Student: One arginine on a helix of this target, a CARD domain-containing protein from Cyanophyceae, meets two aspartates and a tyrosine of the starting antibody Fv.

The target sequence is MKIERPDEQELTPEEQRELEKLRAIIEQAIADGIITKGERDRISSAMRSDGKVTRQELELVRTLITEKINAGELTTDYS

The Fv starts as VH: QVQLVQSGAEVKKPGASVKVSCKASGYTLISPDIHWVRQAPGQGLEWMGYIDLSNGVTKYNEKFKGKATMTSDTSASTAYMELSSLRSDDTAVYYCARAEEMEPQFAYWGQGTTVTVSS VL: DIVMTQSPSTLSASVGDRVTITCKASQSVYTLFAWYQQKPGKAPKLLISDDNRLQSGVPSRFSGSGSGTEFTLTISSLQPDDFATYFCQQFYLFPYTFGQGTKLEIK

The predicted pose of the binder on its target:
Amino acid sequence: MKIERPDEQELTPEEQRELEKLRAIIEQAIADGIITKGERDRISSAMRSDGKVTRQELELVRTLITEKINAGELTTDYS
Amino acid sequence: QVQLVQSGAEVKKPGASVKVSCKASGYTLISPDIHWVRQAPGQGLEWMGYIDLSNGVTKYNEKFKGKATMTSDTSASTAYMELSSLRSDDTAVYYCARAEEMEPQFAYWGQGTTVTVSS
Amino acid sequence: DIVMTQSPSTLSASVGDRVTITCKASQSVYTLFAWYQQKPGKAPKLLISDDNRLQSGVPSRFSGSGSGTEFTLTISSLQPDDFATYFCQQFYLFPYTFGQGTKLEIK
């Protein structure tokens, strides 16, 4: 049973599709433990592609990329 | 350290055009987007749009379509904004701004370029 | 476009005062807003990012609160360096929009 959060944003079907596309791009980019600049640029482009940014997109990027880089679990490549 | 260095102040007559530059330098984890924000004298801030330095893709605030043209030179890490058919109400400080990578808020700002349009 | 409305437009205060600036959005922007400080002749400086997160290097006397349509910037004990104009900004939806600003003046 899921406890409903009072102020949680509900995603539209389009927003949900954009979130799923972003997740797929991120998961492919981080699969080998290395994320390149080109991959990071592509992720940035995907986040803004529909003219809005959702909290779920920011949380996804922070959880799958930023926190893992800070923890040493994901390595950045700047070539 | 990330830096955004803009071209110097310009004084123009109505009907002229002006091209402002914004050169980005510094190290990693920076959004590829260069945003442009204007501030008319004694007024607030207005977002004009961005250009993605990695691929040249632009997004304009509809208010500034036809007035502003954004271009880039990726090899020089430089964004440009051209304002055409200048009028006195185009007098403002024009800032470039940049976020940390994958973040939308503007953590880095250029020093601003003052454009003055007067007869 | 999402209209961001700040209050008050001008605030006069003394060193040591607790001050509060409010920003209202014309529709919910959830947690997707920021606060900036601007001193005369200078570019804006980011103070508070989304979900009221304090930027690195910003003094802890600055804090944010609120979500949805109403947001508050608080300075708990005003210092001389804090006299400036403050702007809120939403980044939920293009075009990004800023509040009109609140000028904080020293007595």

Which arginine is it?

Tutor: Arg48. Target residues go unprefixed, while H: and L: mark the antibody's heavy and light chains, each numbered sequentially. All structures and binding effects here are computed, not measured.

Student: What comes of H:tyrosine 50 to leucine with L:leucine 32 to aspartate?

Tutor: That variant is predicted to bind far worse. H:Tyr50 hydrogen-bonds to Arg48 and packs against it, while L:Leu32 rests on Thr54. The variant has no reliable pose, and neither substitution can be singled out.

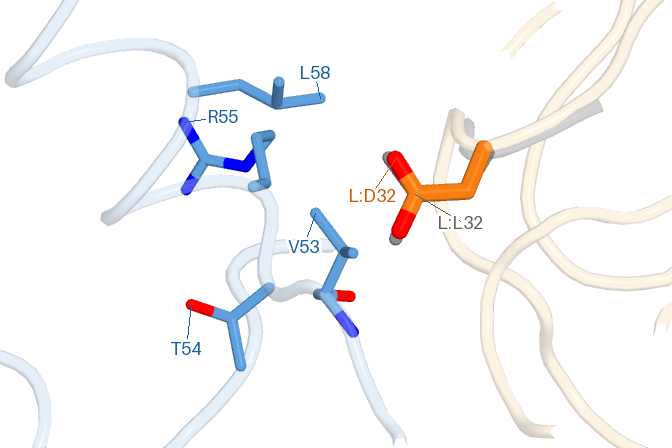
L:leucine 32 to aspartate, overlaid on the parent pose near Val53, Thr54, Arg55 and Leu58, with the old side chain gray, the new orange and the target blue. Each close-up shows one of several predicted models, with close polar atoms joined by dashes; the text follows the consensus of the predictions, so the two can differ.

Student: And H:threonine 28 to valine with H:aspartate 52 to tryptophan?

Tutor: Predicted binding is worse. H:Thr28 touches Tyr78, and H:Asp52 forms a salt bridge with Arg48. Tryptophan might crowd that helix, but the variant cannot be placed with confidence.

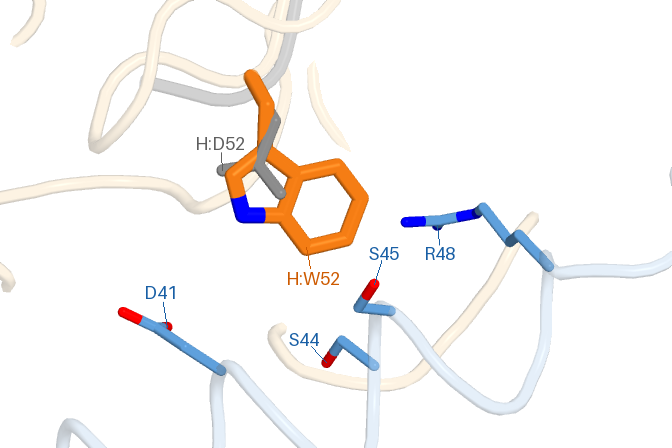
H:aspartate 52 to tryptophan, beside Asp41, Ser44, Ser45 and Arg48.

Student: What about L:aspartate 50 to glutamine alone?

Tutor: It is predicted to bind far worse. L:Asp50 pairs with Arg62, which also lies near the like-charged L:Arg53. No dependable pose emerges, but neutral glutamine plausibly leaves that repulsion unbalanced.

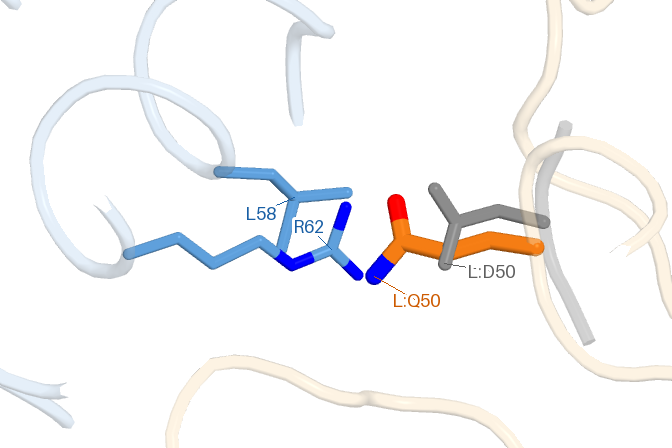
L:aspartate 50 to glutamine, overlaid on the parent pose near Leu58 and Arg62.

Student: And L:aspartate 50 to tyrosine?

Tutor: This too is predicted to bind far worse, with an uncertain pose. Both replacements can hydrogen-bond, so aspartate's charge, or perhaps its compactness, seems to matter.

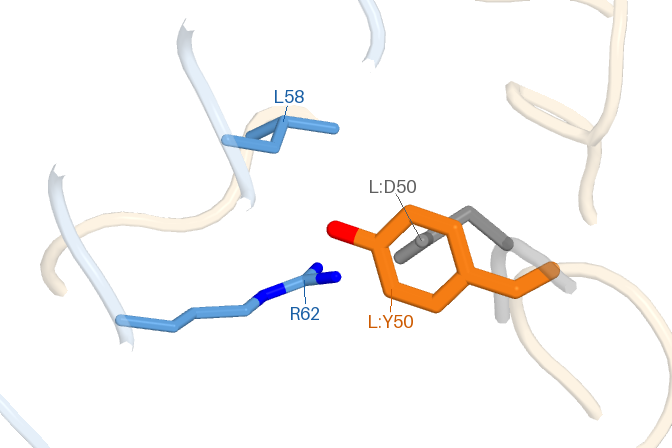
L:aspartate 50 to tyrosine, overlaid on the parent pose near Leu58 and Arg62.

Student: How does H:aspartate 52 to glycine fare with L:tyrosine 92 to serine?

Tutor: Predicted binding is about the same, so the parent sequence stays. Arg48 loses its salt bridge to H:Asp52 and its contacts with H:Tyr50, but gains packing from L:Phe94. L:Ser92 keeps the backbone hydrogen bond to Val53. That particular salt bridge looks dispensable.

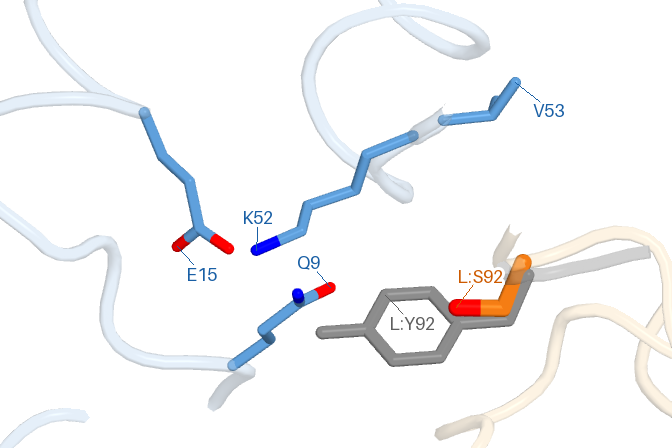
L:tyrosine 92 to serine, with Gln9, Glu15, Lys52 and Val53.

Student: What does H:tyrosine 50 to lysine do?

Tutor: The variant is predicted to bind far worse. Its pose is unresolved, but a positive charge replaces the ring against Arg48. Repulsion, lost packing or both could be responsible.

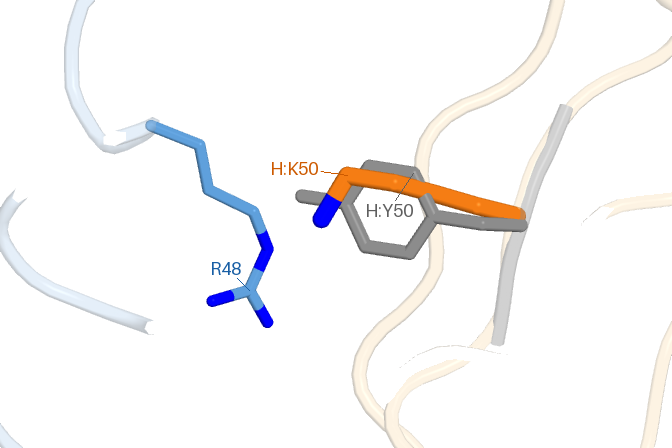
H:tyrosine 50 to lysine, overlaid on the parent pose beside Arg48.

Student: And H:proline 104 to phenylalanine?

Tutor: This one is predicted to bind far better and becomes the parent sequence. Proline, in the third heavy-chain binding loop, touches only Leu58; phenylalanine also reaches Met47, Arg48 and Val53. Covering that largely nonpolar patch probably explains the gain. Elsewhere, H:Leu29 meets Ile69 and L:Leu32 meets Val53, although H:Asp52 loses its salt bridge and L:Asp51 approaches the like-charged Asp7.

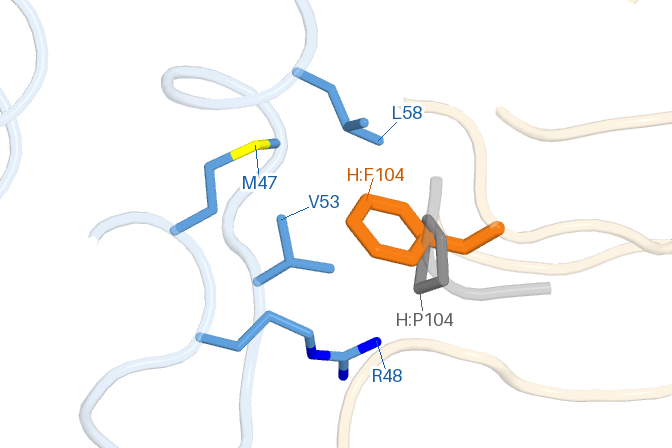
H:proline 104 to phenylalanine, among Met47, Arg48, Val53 and Leu58.

Student: What about H:methionine 102 to phenylalanine in the same loop?

Tutor: It is predicted to bind better and is carried forward. In the parent sequence, methionine lies against Arg40, Ile43 and Val61. Phenylalanine keeps these and adds Met47 and Ile65, which methionine reaches in the starting design. A rigid ring may fill this helical surface more steadily. Meanwhile, L:Phe94 loses contact with Arg48.

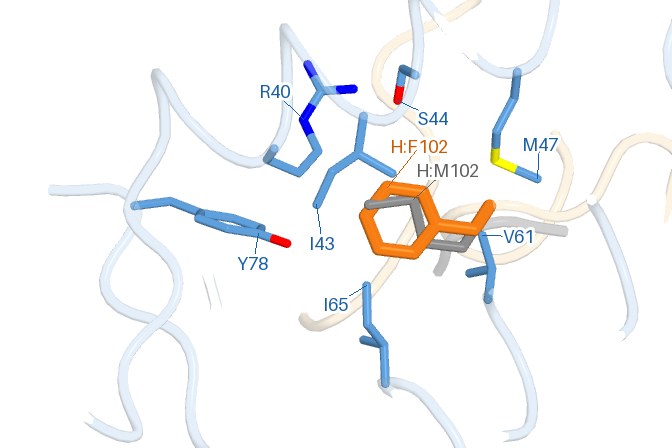
H:methionine 102 to phenylalanine, among Arg40, Ile43, Met47, Val61 and Ile65.

Student: And L:leucine 93 to glutamate?

Tutor: Predicted binding hardly moves, so leucine stays. Glutamate keeps the packing against Lys52 and adds a salt bridge, whose benefit may be cancelled by the cost of stripping water from the charges.

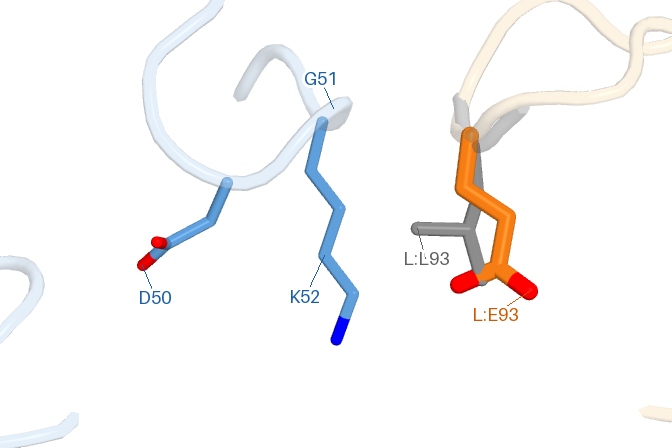
L:leucine 93 to glutamate, beside target Asp50, Gly51 and Lys52.

Student: What follows from H:phenylalanine 104 to isoleucine with L:phenylalanine 91 to aspartate?

Tutor: The pair is predicted to bind far worse. H:Ile104 holds only Val53, and L:Asp91 loses the ring's glancing contact with Val53 and Leu58. Other heavy-chain contacts shift, and H:Glu101 loses a hydrogen bond to Tyr78. Reduced packing and a charge beside a nonpolar patch may both contribute.

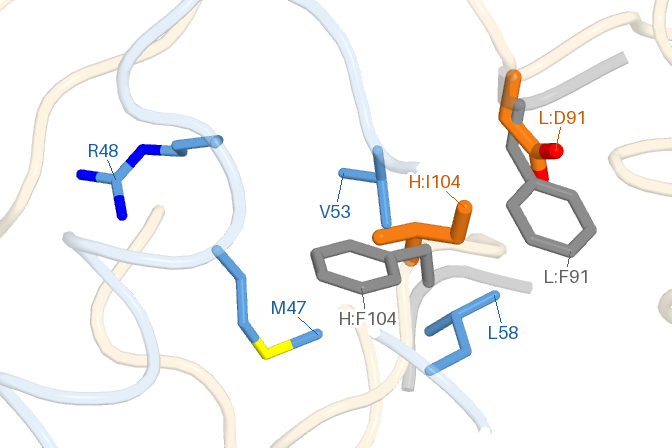
H:phenylalanine 104 to isoleucine and L:phenylalanine 91 to aspartate, with Met47, Arg48, Val53 and Leu58.

Student: How about H:leucine 29 to asparagine?

Tutor: It is predicted to bind about equally well and is not kept. Leucine sits against Ile69, which asparagine only grazes, suggesting that this contact matters little.

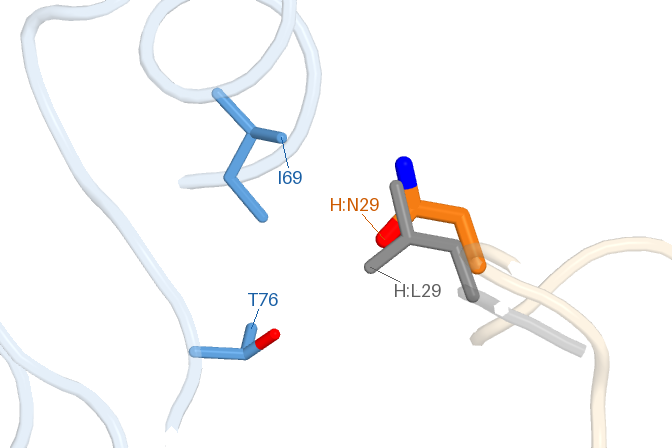
H:leucine 29 to asparagine, near Ile69 and Thr76.

Student: And L:leucine 93 to phenylalanine?

Tutor: The prediction is essentially unchanged, and leucine remains. The ring touches Gly51 as well as Lys52, and L:Phe94 regains Arg48, but the extra contacts bring no evident benefit.

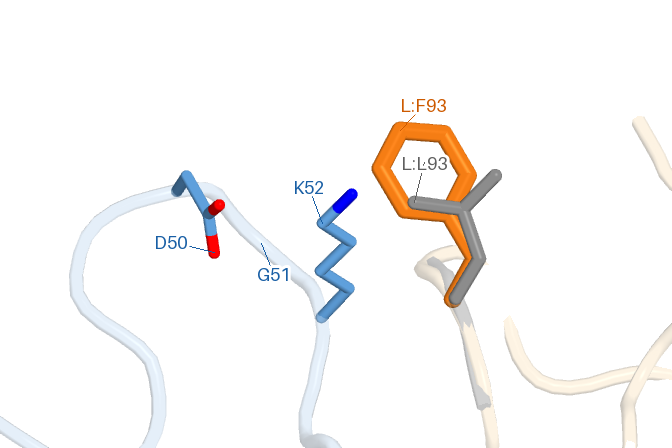
L:leucine 93 to phenylalanine, beside target Asp50, Gly51 and Lys52.

Student: What about H:phenylalanine 104 to isoleucine by itself?

Tutor: Alone, it is predicted to bind worse. Isoleucine keeps Val53 but gives up Met47, Arg48 and Leu58, so the ring's reach apparently matters. The larger drop for the earlier pair suggests that L:Asp91 does additional harm.

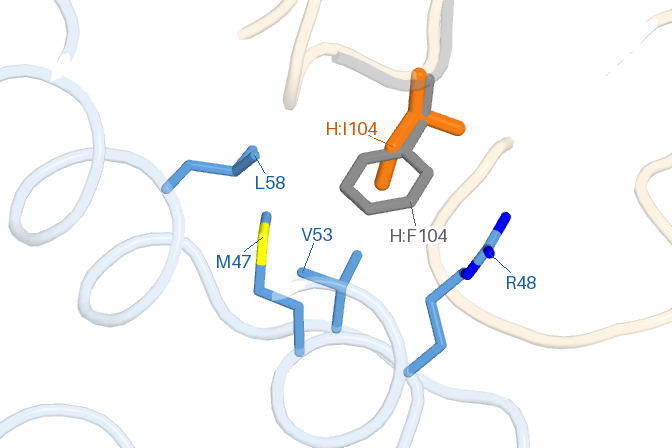
H:phenylalanine 104 to isoleucine, among Met47, Arg48, Val53 and Leu58.

Student: And L:tyrosine 92 to leucine with L:leucine 93 to tyrosine?

Tutor: That variant is predicted to bind far worse. L:Leu92 keeps the backbone bond to Val53 but loses tyrosine's packing against Lys52, which L:Tyr93 still touches. These modest changes do not explain so large a drop, especially as an earlier variant tolerates L:Ser92.

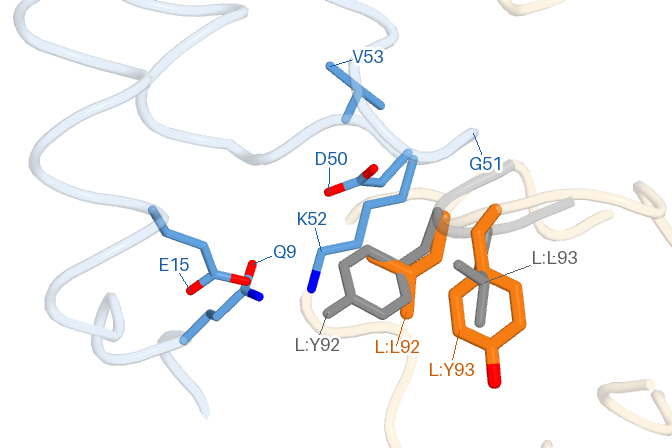
L:tyrosine 92 to leucine and L:leucine 93 to tyrosine, near Gly51, Lys52 and Val53.

Student: How does H:aspartate 33 to valine fare with L:phenylalanine 94 to leucine?

Tutor: The combination is predicted to bind better and becomes the parent sequence. H:Val33 packs against Arg48 in place of a salt bridge, while L:Leu94 preserves the packing and backbone bond with Gly51. H:Leu29 now meets Arg40 and H:Ser54 meets Asp41, though H:Tyr50 and H:Glu101 lose hydrogen bonds and the latter nears the like-charged Asp41. Arg48 may suit nonpolar packing, but neither substitution can be credited alone.

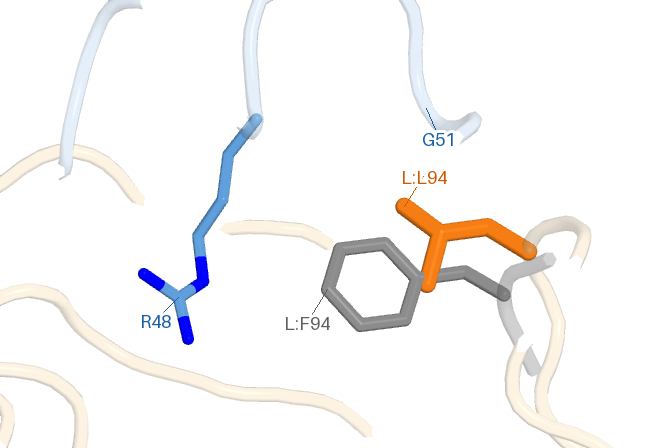
L:phenylalanine 94 to leucine, beside Arg48 and Gly51.

Student: And H:leucine 29 to serine with L:leucine 94 to threonine?

Tutor: Predicted binding stays level, so neither is adopted. H:Ser29 lets go of Arg40, while L:Thr94 keeps the Gly51 contacts and adds a hydrogen bond to its backbone. The effects may be small or may cancel.

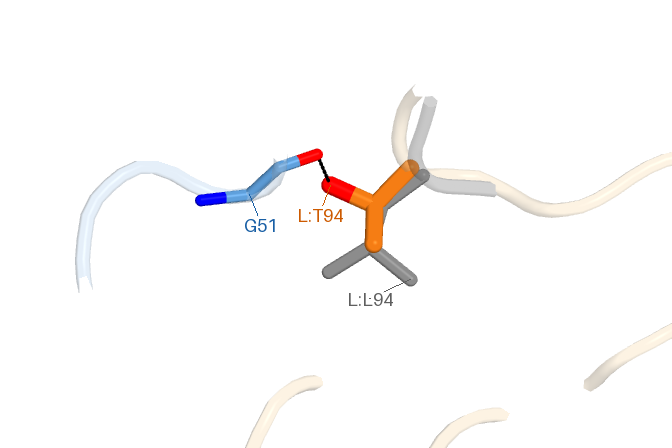
L:leucine 94 to threonine, beside Gly51.

Student: Which design ranks highest overall?

Tutor: The one carrying H:Val33, H:Phe102, H:Phe104 and L:Leu94. It is predicted to bind far better than the start, with a confidently modelled interface.

Its sequence is VH: QVQLVQSGAEVKKPGASVKVSCKASGYTLISPVIHWVRQAPGQGLEWMGYIDLSNGVTKYNEKFKGKATMTSDTSASTAYMELSSLRSDDTAVYYCARAEEFEFQFAYWGQGTTVTVSS VL: DIVMTQSPSTLSASVGDRVTITCKASQSVYTLFAWYQQKPGKAPKLLISDDNRLQSGVPSRFSGSGSGTEFTLTISSLQPDDFATYFCQQFYLLPYTFGQGTKLEIK

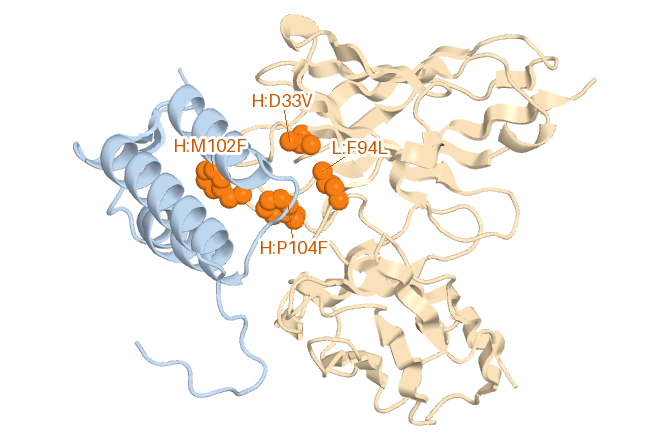
The final complex, target pale blue and binder pale orange, with side chains that differ from the start as orange spheres.

Student: So what does this target want from a binder?

Tutor: The predictions favor aromatic rings on its nonpolar surface: H:Phe102 against Ile43, Met47, Val61 and Ile65, and H:Phe104 across Met47, Arg48, Val53 and Leu58. Around Arg48 they favor packing from H:Tyr50 and from H:Val33, the latter assessed only alongside L:Leu94, and salt bridges there appear optional. Arg62, by contrast, seems to need the acidic L:Asp50. H:Glu103 also pairs with it, as H:Glu101 does with Arg40, though neither glutamate is varied. L:Tyr92 and L:Leu94 hold the target's loop at Val53 and Gly51 through backbone hydrogen bonds.

The predictions argue against neutralizing L:Asp50, putting lysine in place of H:Tyr50 or shrinking H:Phe104. Less directly, they disfavor a charge replacing L:Phe91, bulk replacing H:Asp52, and swapping L:Tyr92 with L:Leu93.